User: What surface does this nanobody cover on its target, a KTSC domain-containing protein from Hymenobacter?

Target sequence: MPYSLQTFQSIPFEQQVTVVWNEGKYIATRYEEEDTVGLYHMDGGFFVELYYDSYQNKMVERTNSFSDPEGLEDYTPYVKLNDLM

Starting nanobody: EVQLVESGGGLVQAGGSLRLSCAASGSISEDNLMRWYRQAPGKQRELVASITPGGRTYYVDSVKGRFTISRDNAENTLYLQMNSLKPEDTAVYYCWDLDPPNRFTEYWGQGTQVTVSS

The two are predicted to dock like this:
Amino acid sequence: MPYSLQTFQSIPFEQQVTVVWNEGKYIATRYEEEDTVGLYHMDGGFFVELYYDSYQNKMVERTNSFSDPEGLEDYTPYVKLNDLM
Amino acid sequence: EVQLVESGGGLVQAGGSLRLSCAASGSISEDNLMRWYRQAPGKQRELVASITPGGRTYYVDSVKGRFTISRDNAENTLYLQMNSLKPEDTAVYYCWDLDPPNRFTEYWGQGTQVTVSS
């Protein structure tokens, strides 16, 4: 069964990353100062950002998950919102 | 997969110039962050320069004003123009590529030697 947003947010960080790798569809990347941020659309109808530190730790360091379209603002030139909802 | 092959290294006198190239083969994403690293004998590999898909660049202080990173997405090629070379620039130079669609997989080239004689 696909994760709901609420269930996804309740599991530990390391499991969140594994779930994104297994169930997420990559959409786009944005570059924030020292982080590379990947946006994924999850089977349960929500989005997850994975924040990757390419400088020091060389790993995903945090996630941000949401269903509100406002979270897609930084990606609008590259993403059709209707295709994701 | 991405395969990275560097070229353009060699022996040059101090004050000289070299242009390094890194040819990328296989499937490459336009979303990839690309960099040059270098490793001098007995030292850790260090970042030299970085370029985003949109063309935003970063340089370590020791090479600012002397080195220029650029990319040609149509040719799948990364460049490093190195001017005013110093003996301290002697190192193996490595091309690096980050592939966010492929779980942030990092790819490295084999390296090309740059030797700057005094």
């Amino acid at each position: 069964m696909p994760y709901s947003l609420q269930t996804f947010q309740s599991i530990p960080f390391e499991q969140q990353v594994t779930v994104v790798w297994n169930e997420g569809k990559y959409i786009a990347t944005r570059y924030e100062e020292e982080d590379t941020v990947g946006l994924y659309h999850m089977d349960g109808g929500f989005f997850v950002e994975l924040y990757y530190d390419s400088y020091q730790n060389k790993m995903v360091e945090r996630t941000n998950s949401f269903s509100d379209p406002e979270g897609l603002e930084d990606y609008t030139p590259y993403v059709k919102l209707n295709d994701l909802m | 997969e991405v395969q990275l092959v560097e070229s353009g290294g060699g022996l040059v006198q101090a004050g000289g110039s070299l242009r390094l190239s890194c040819a990328a083969s296989g499937s490459i994403s336009e979303d990839n962050l690309m960099r040059w690293y270098r490793q001098a004998p007995g030292k850790q590999r260090e970042l030299v320069a970085s370029i985003t898909p949109g063309g935003r660049t970063y340089y370590v202080d020791s090479v600012k004003g002397r080195f220029t990173i650029s990319r040609d997405n149509a040719e799948n090629t990364l460049y490093l123009q190195m001017n005013s070379l110093k003996p301290e620039d002697t190192a193996v130079y490595y091309c690096w590529d980050l592939d966010p669609p492929n779980r942030f997989t990092e790819y490295w080239g084999q390296g090309t030697q740059v030797t700057v004689s005094s």

Model: It covers a tyrosine-rich face made mostly of strands, including the target's Y26, Y31, T36, L50, Y52, K58 and V60, along with W21 in a helix and S54 and Y55 in a loop. Numbering runs sequentially along each chain, without an antibody scheme. All structures and outcomes here are predictions, drawn from scoring modelled interfaces, and none is measured.

User: With the starting nanobody as the current lead, how does N32S/L33K/L98D fare?

Model: It underperforms in silico by a wide margin. In the lead, N32 of CDR1 grazes the target's Y31, L33 packs against that tyrosine and hydrogen-bonds to it through the backbone, and L98 of CDR3 rests on the target's T36 and Y52. The mutant has no reliable placement. Burying aspartate in place of L98 could be costly, but the three effects cannot be separated.

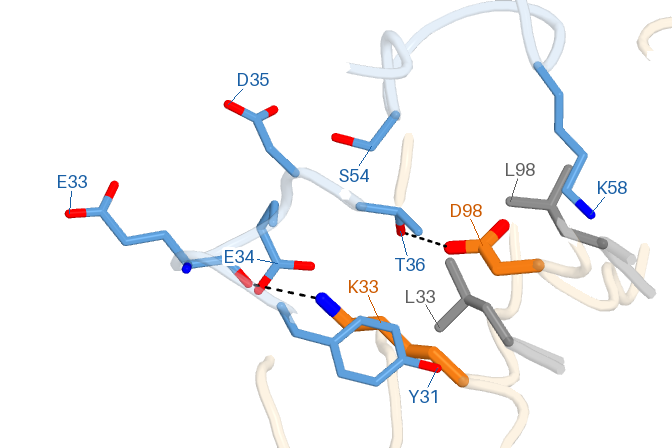
L33K and L98D near the target's Y31 and T36, with old side chains gray, new ones orange and target residues blue. These views use one predicted model apiece and draw its polar contacts as dashes; the text follows the consensus of the predictions, so the two can differ.

User: What about P53S/L98P/P101L?

Model: This mutant also underperforms heavily in silico. The lead's P53, in CDR2, lies against the target's Y31, and its P101, in CDR3, against Y26. Removing two prolines and adding another at 98 may reshape both loops, and no dependable binding mode emerges.

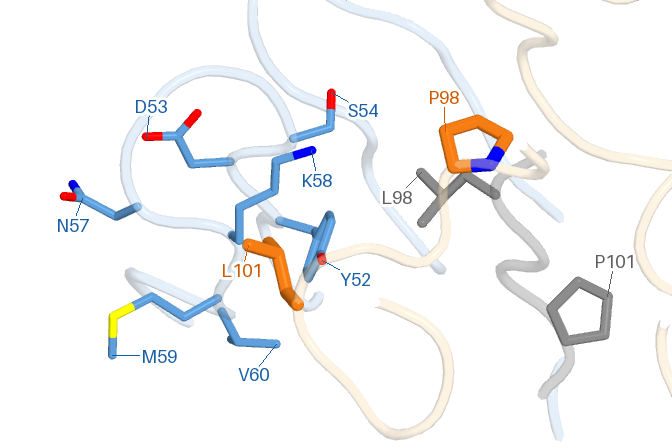
P101L and L98P laid onto the lead's pose, with the target's Y52, S54, K58 and V60.

User: And L98Y alone?

Model: That is enough to make the design greatly underperform in silico. The leucine's fit against the target's T36 and Y52 gives way to an uncertain pose. Tyrosine is longer, flatter and more polar, so I infer that this spot prefers a compact, nonpolar side chain.

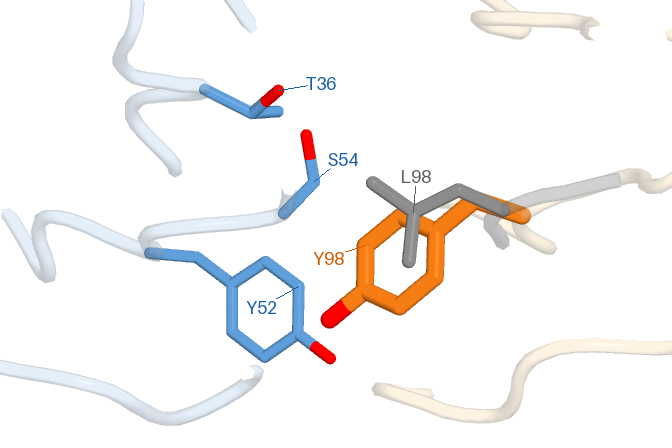
L98Y superimposed on the lead's pose beside the target's T36, Y52 and S54.

User: How does N32R/T52F/R103K compare?

Model: It outperforms the starting design in silico and becomes the current lead. R32 only brushes the target's Y31, as asparagine did. In CDR2, F52 takes over threonine's packing on Y31, possibly with a broader, aromatic surface. In CDR3, K103 still leans on the target's W21 but lacks arginine's hydrogen bond to its backbone.

Elsewhere, the binder's R35 gains a hydrogen bond to the target's Y55, while the binder's D31 loses its bonds to Y26 and Y31. No single mutation can take the credit.

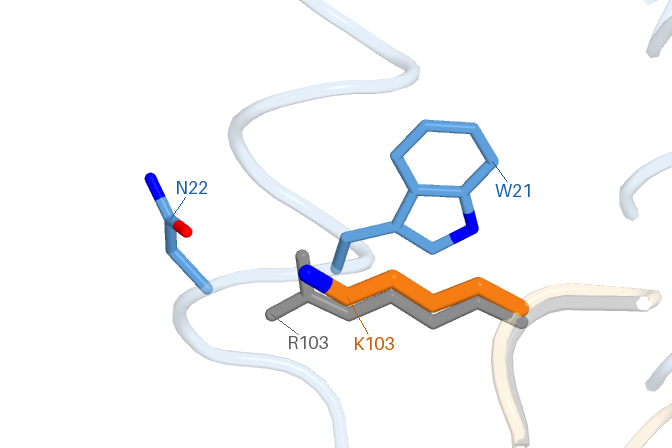
R103K next to the target's W21 and N22.

User: From that lead, what does R35L/P101V/F104I do?

Model: In silico it underperforms badly, so the lead stands. The binder's R35, in CDR1, hydrogen-bonds to the target's S54 and Y55, which a leucine side chain cannot do. F104, in CDR3, covers the target's T36, L50, Y52 and V60, a patch isoleucine may fill poorly. P101's contact with Y26 is altered too, and the mutant cannot be placed with confidence.

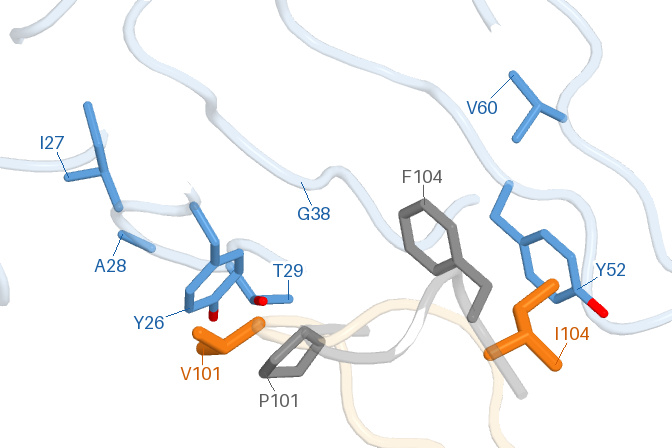
F104I and P101V overlaid on the lead's pose, near the target's Y26, T29, Y52 and V60.

User: How about P53L/L98H/K103R?

Model: The mutant underperforms sharply in silico. The lead sets P53 against the target's Y31, L98 against T36 and Y52, and K103 against W21, but no trustworthy pose remains. Arginine at 103 was compatible with the starting interface, so suspicion falls more on the lost proline or the polar ring at 98.

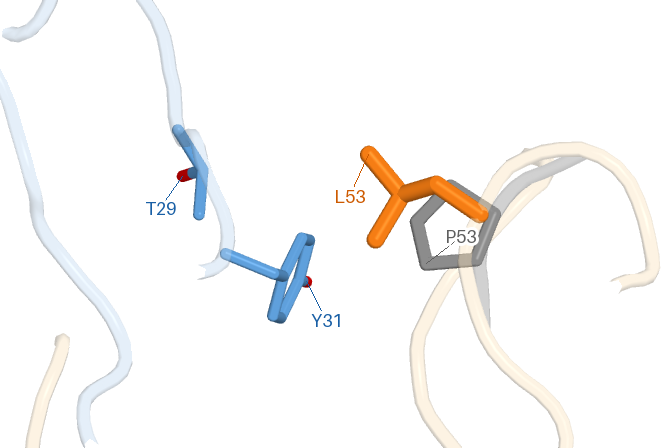
P53L placed on the lead's pose, with the target's T29 and Y31.

User: What happens with R35W/F52Y/F104Y?

Model: It underperforms the lead in silico by a long way, without a settled pose. Tryptophan cannot reproduce R35's hydrogen bonding to the target's S54 and Y55. The binder's F52, on the target's Y31, and F104, on the patch around L50 and V60, each gain a hydroxyl that could be awkward to bury. Any of these might be responsible.

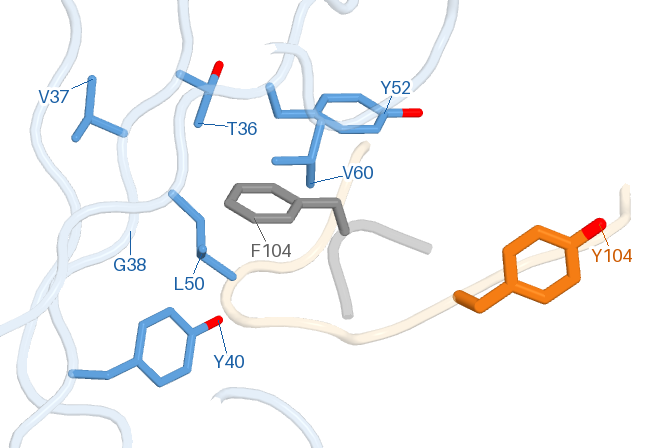
F104Y laid onto the lead's pose among the target's T36, G38, Y40, L50, Y52 and V60.

User: What is predicted for W96D?

Model: This single mutant severely underperforms in silico. W96, at the base of CDR3, packs against the target's S54, and with aspartate the docking becomes unreliable. That modest contact hardly explains so large a drop. The big ring may also support the binder's neighbouring side chains, which a small charged group would do poorly.

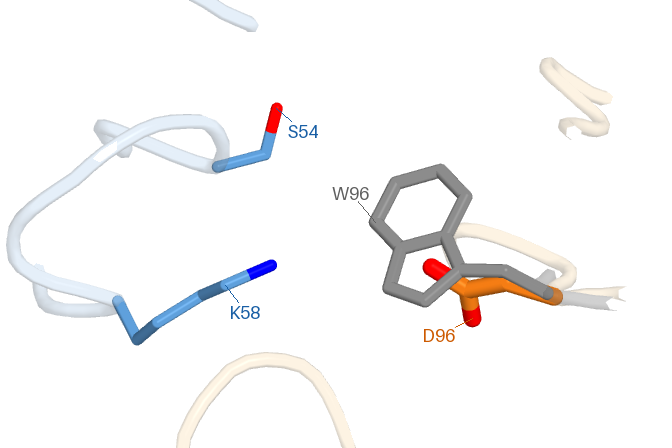
W96D superimposed on the lead's pose near the target's S54 and K58.

User: And L33M/P53L/F104L?

Model: Here the design underperforms steeply in silico. The lead's L33 and P53 both meet the target's Y31, while F104 spans T36, L50, Y52 and V60. All the replacements are nonpolar, yet no convincing pose results. Shape probably matters as well as hydrophobicity, though the culprit is not isolated.

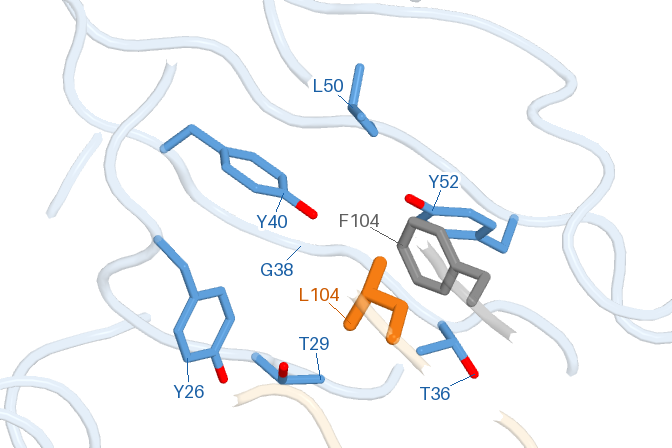
F104L with the target's T36, G38, Y40, L50 and Y52.

User: How does R35L do by itself?

Model: Even alone, it underperforms drastically in silico. The lead's arginine hydrogen-bonds to the backbone and side chain of the target's S54, and both bonds to and packs on Y55. Leucine offers no side-chain donors, and the pose becomes doubtful. Those bonds seem worth more than any relief from removing a positive charge near the target's K58.

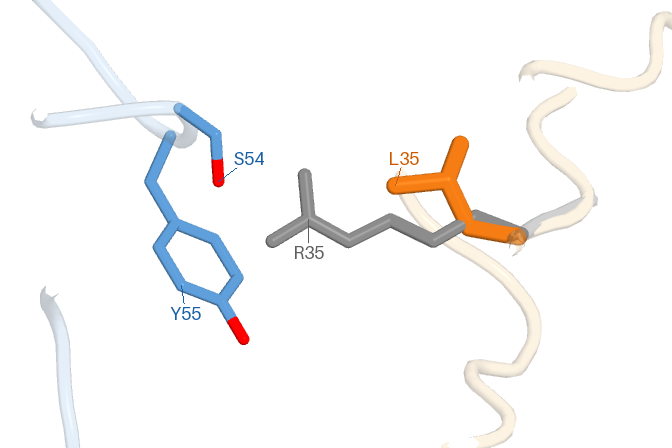
R35L overlaid on the lead's pose beside the target's S54 and Y55.

User: What about R35G?

Model: Glycine likewise underperforms by a large margin in silico. With no side chain to reach the target's S54 and Y55, the mutant finds no firm placement. Since glycine crowds nothing, losing arginine's interactions is the simplest explanation for both single mutants.

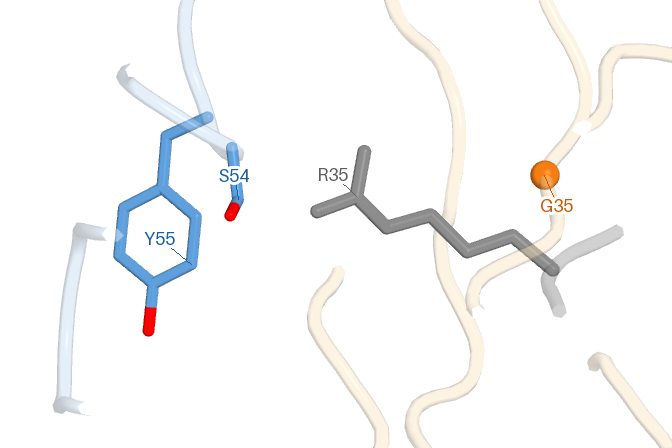
R35G with the target's S54 and Y55.

User: Where does L33F/F52H/L98F land?

Model: Far below the lead: it underperforms in silico and has no credible pose. The binder's L33 and F52, both against the target's Y31, become bulkier and more polar respectively. L98, on the target's T36 and Y52, again becomes a ring. That fits the crowding suggested by L98Y, though the other mutations may contribute.

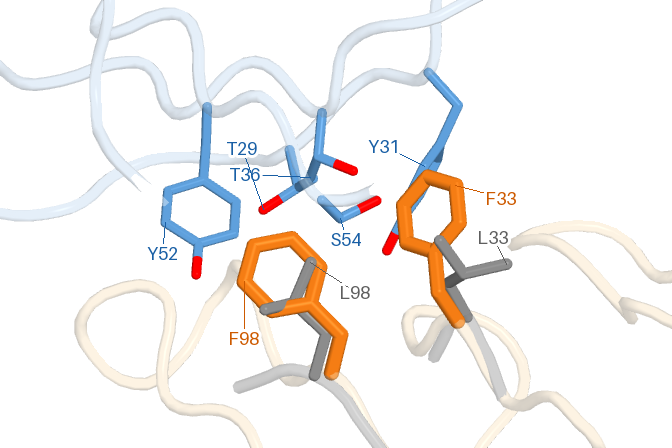
L98F and L33F placed on the lead's pose, with the target's Y31, T36 and Y52.

User: What does E106Q change?

Model: The mutant markedly underperforms in silico. E106, in CDR3, forms a salt bridge with the target's K58, hydrogen-bonds to Y52 and packs against both. Glutamine has nearly the same shape but no charge, and the pose is no longer dependable. The negative charge therefore looks important, perhaps also because it offsets the closeness of K58 to the binder's R35.

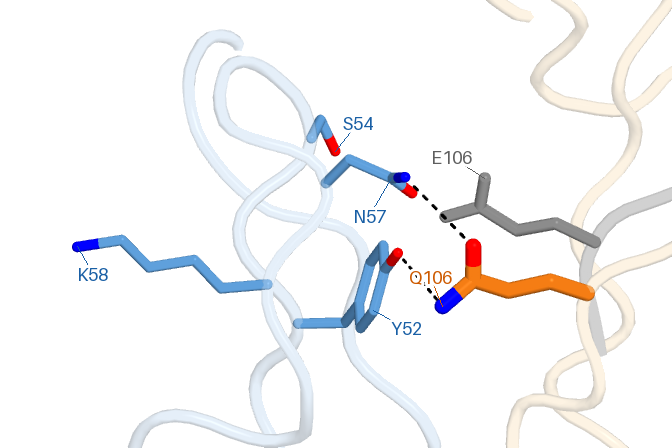
E106Q near the target's Y52, S54 and K58.

User: How does D31E/P101A fare?

Model: It outperforms the current lead in silico and replaces it. The binder's residue 31, in CDR1, has no lasting target contact before or after, and A101 sits against the target's Y26 as proline did.

The differences lie nearby. The binder's E30 gains a hydrogen bond to Y26, P100 packs on that same ring, and F104 picks up contact with W21. Meanwhile, R35 loses its hydrogen bond to the target's Y55 and E106 its bond to Y52. Alanine may let CDR3 settle differently, but the two mutations are not tested apart.

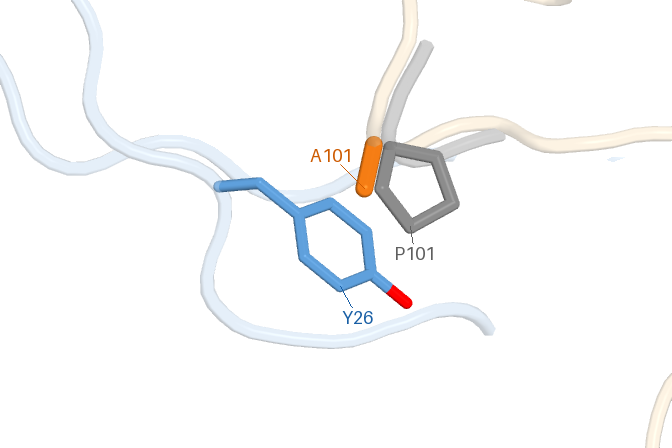
P101A beside the target's Y26.

User: And L33E on that background?

Model: This mutant outperforms the lead in silico, so it is carried forward. Like leucine, glutamate packs on the target's Y31 and keeps the backbone hydrogen bond to it. The binder's R35 regains its bond to Y55 and no longer sits close to the target's K58. The binder's E30 loses its bond to Y26, and framework L47 loses contact with Y55.

The unchanged contacts at 33 do not explain the gain. Possibly the added negative charge helps position R35.

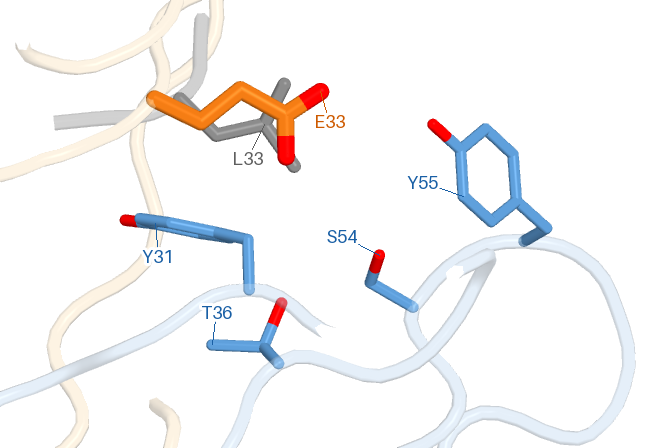
L33E with the target's Y31, T36, S54 and Y55.

User: What about P100E/A101L/K103V?

Model: It underperforms considerably in silico, and the lead is kept. In CDR3, the lead's P100 packs on the target's Y26 and T29 and makes a backbone hydrogen bond to Y40, while A101 touches Y26 and K103 lies along W21. The mutant has no clear pose. Losing proline's rigidity, enlarging 101 or shortening 103 could each disturb the loop.

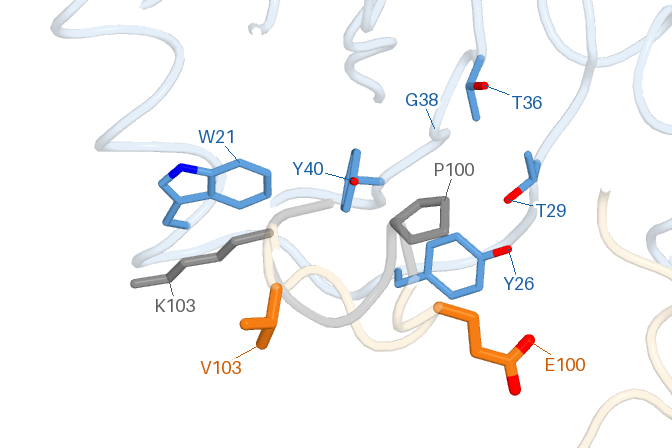
P100E and K103V laid onto the lead's pose, with the target's W21, Y26, T29 and Y40.

User: Which design is best overall?

Model: The one carrying D31E/N32R/L33E/T52F/P101A/R103K. It far outperforms the starting nanobody in silico, and its interface is predicted with confidence.

Final sequence: EVQLVESGGGLVQAGGSLRLSCAASGSISEEREMRWYRQAPGKQRELVASIFPGGRTYYVDSVKGRFTISRDNAENTLYLQMNSLKPEDTAVYYCWDLDPANKFTEYWGQGTQVTVSS

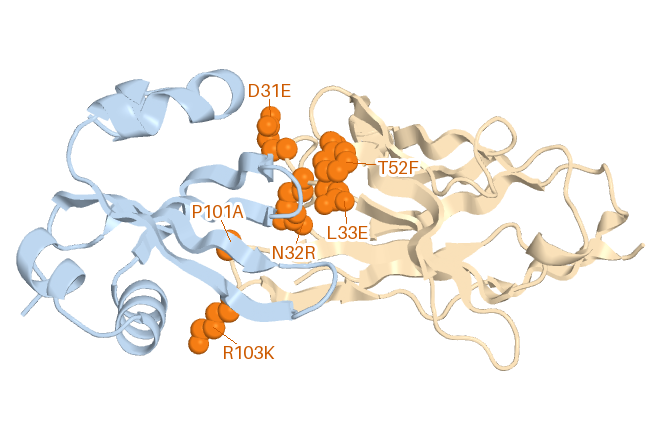
The final complex, with the target pale blue, the binder pale orange and side chains that differ from the start as orange spheres.

User: So what does this target want from a binder?

Model: The predictions favor arginine at binder position 35 to hydrogen-bond with the target's S54 and Y55, and glutamate at 106 to pair with K58. They also favor a compact leucine at 98 against the target's T36 and Y52, and tryptophan at 96 beside S54. Single mutants support each of these, as they do glutamate over leucine at 33, next to the target's Y31.

With less certainty, since the evidence comes from combined mutations, they favor the binder's F104 on the patch around the target's L50 and V60, F52 and P53 against Y31, P100 and a small residue at 101 against Y26, and a long basic side chain at 103 along W21.

The changes they disfavor are stripping the hydrogen-bond donors from 35, neutralizing 106, putting a bulky ring at 98 and replacing the ring at 96 with a small acid.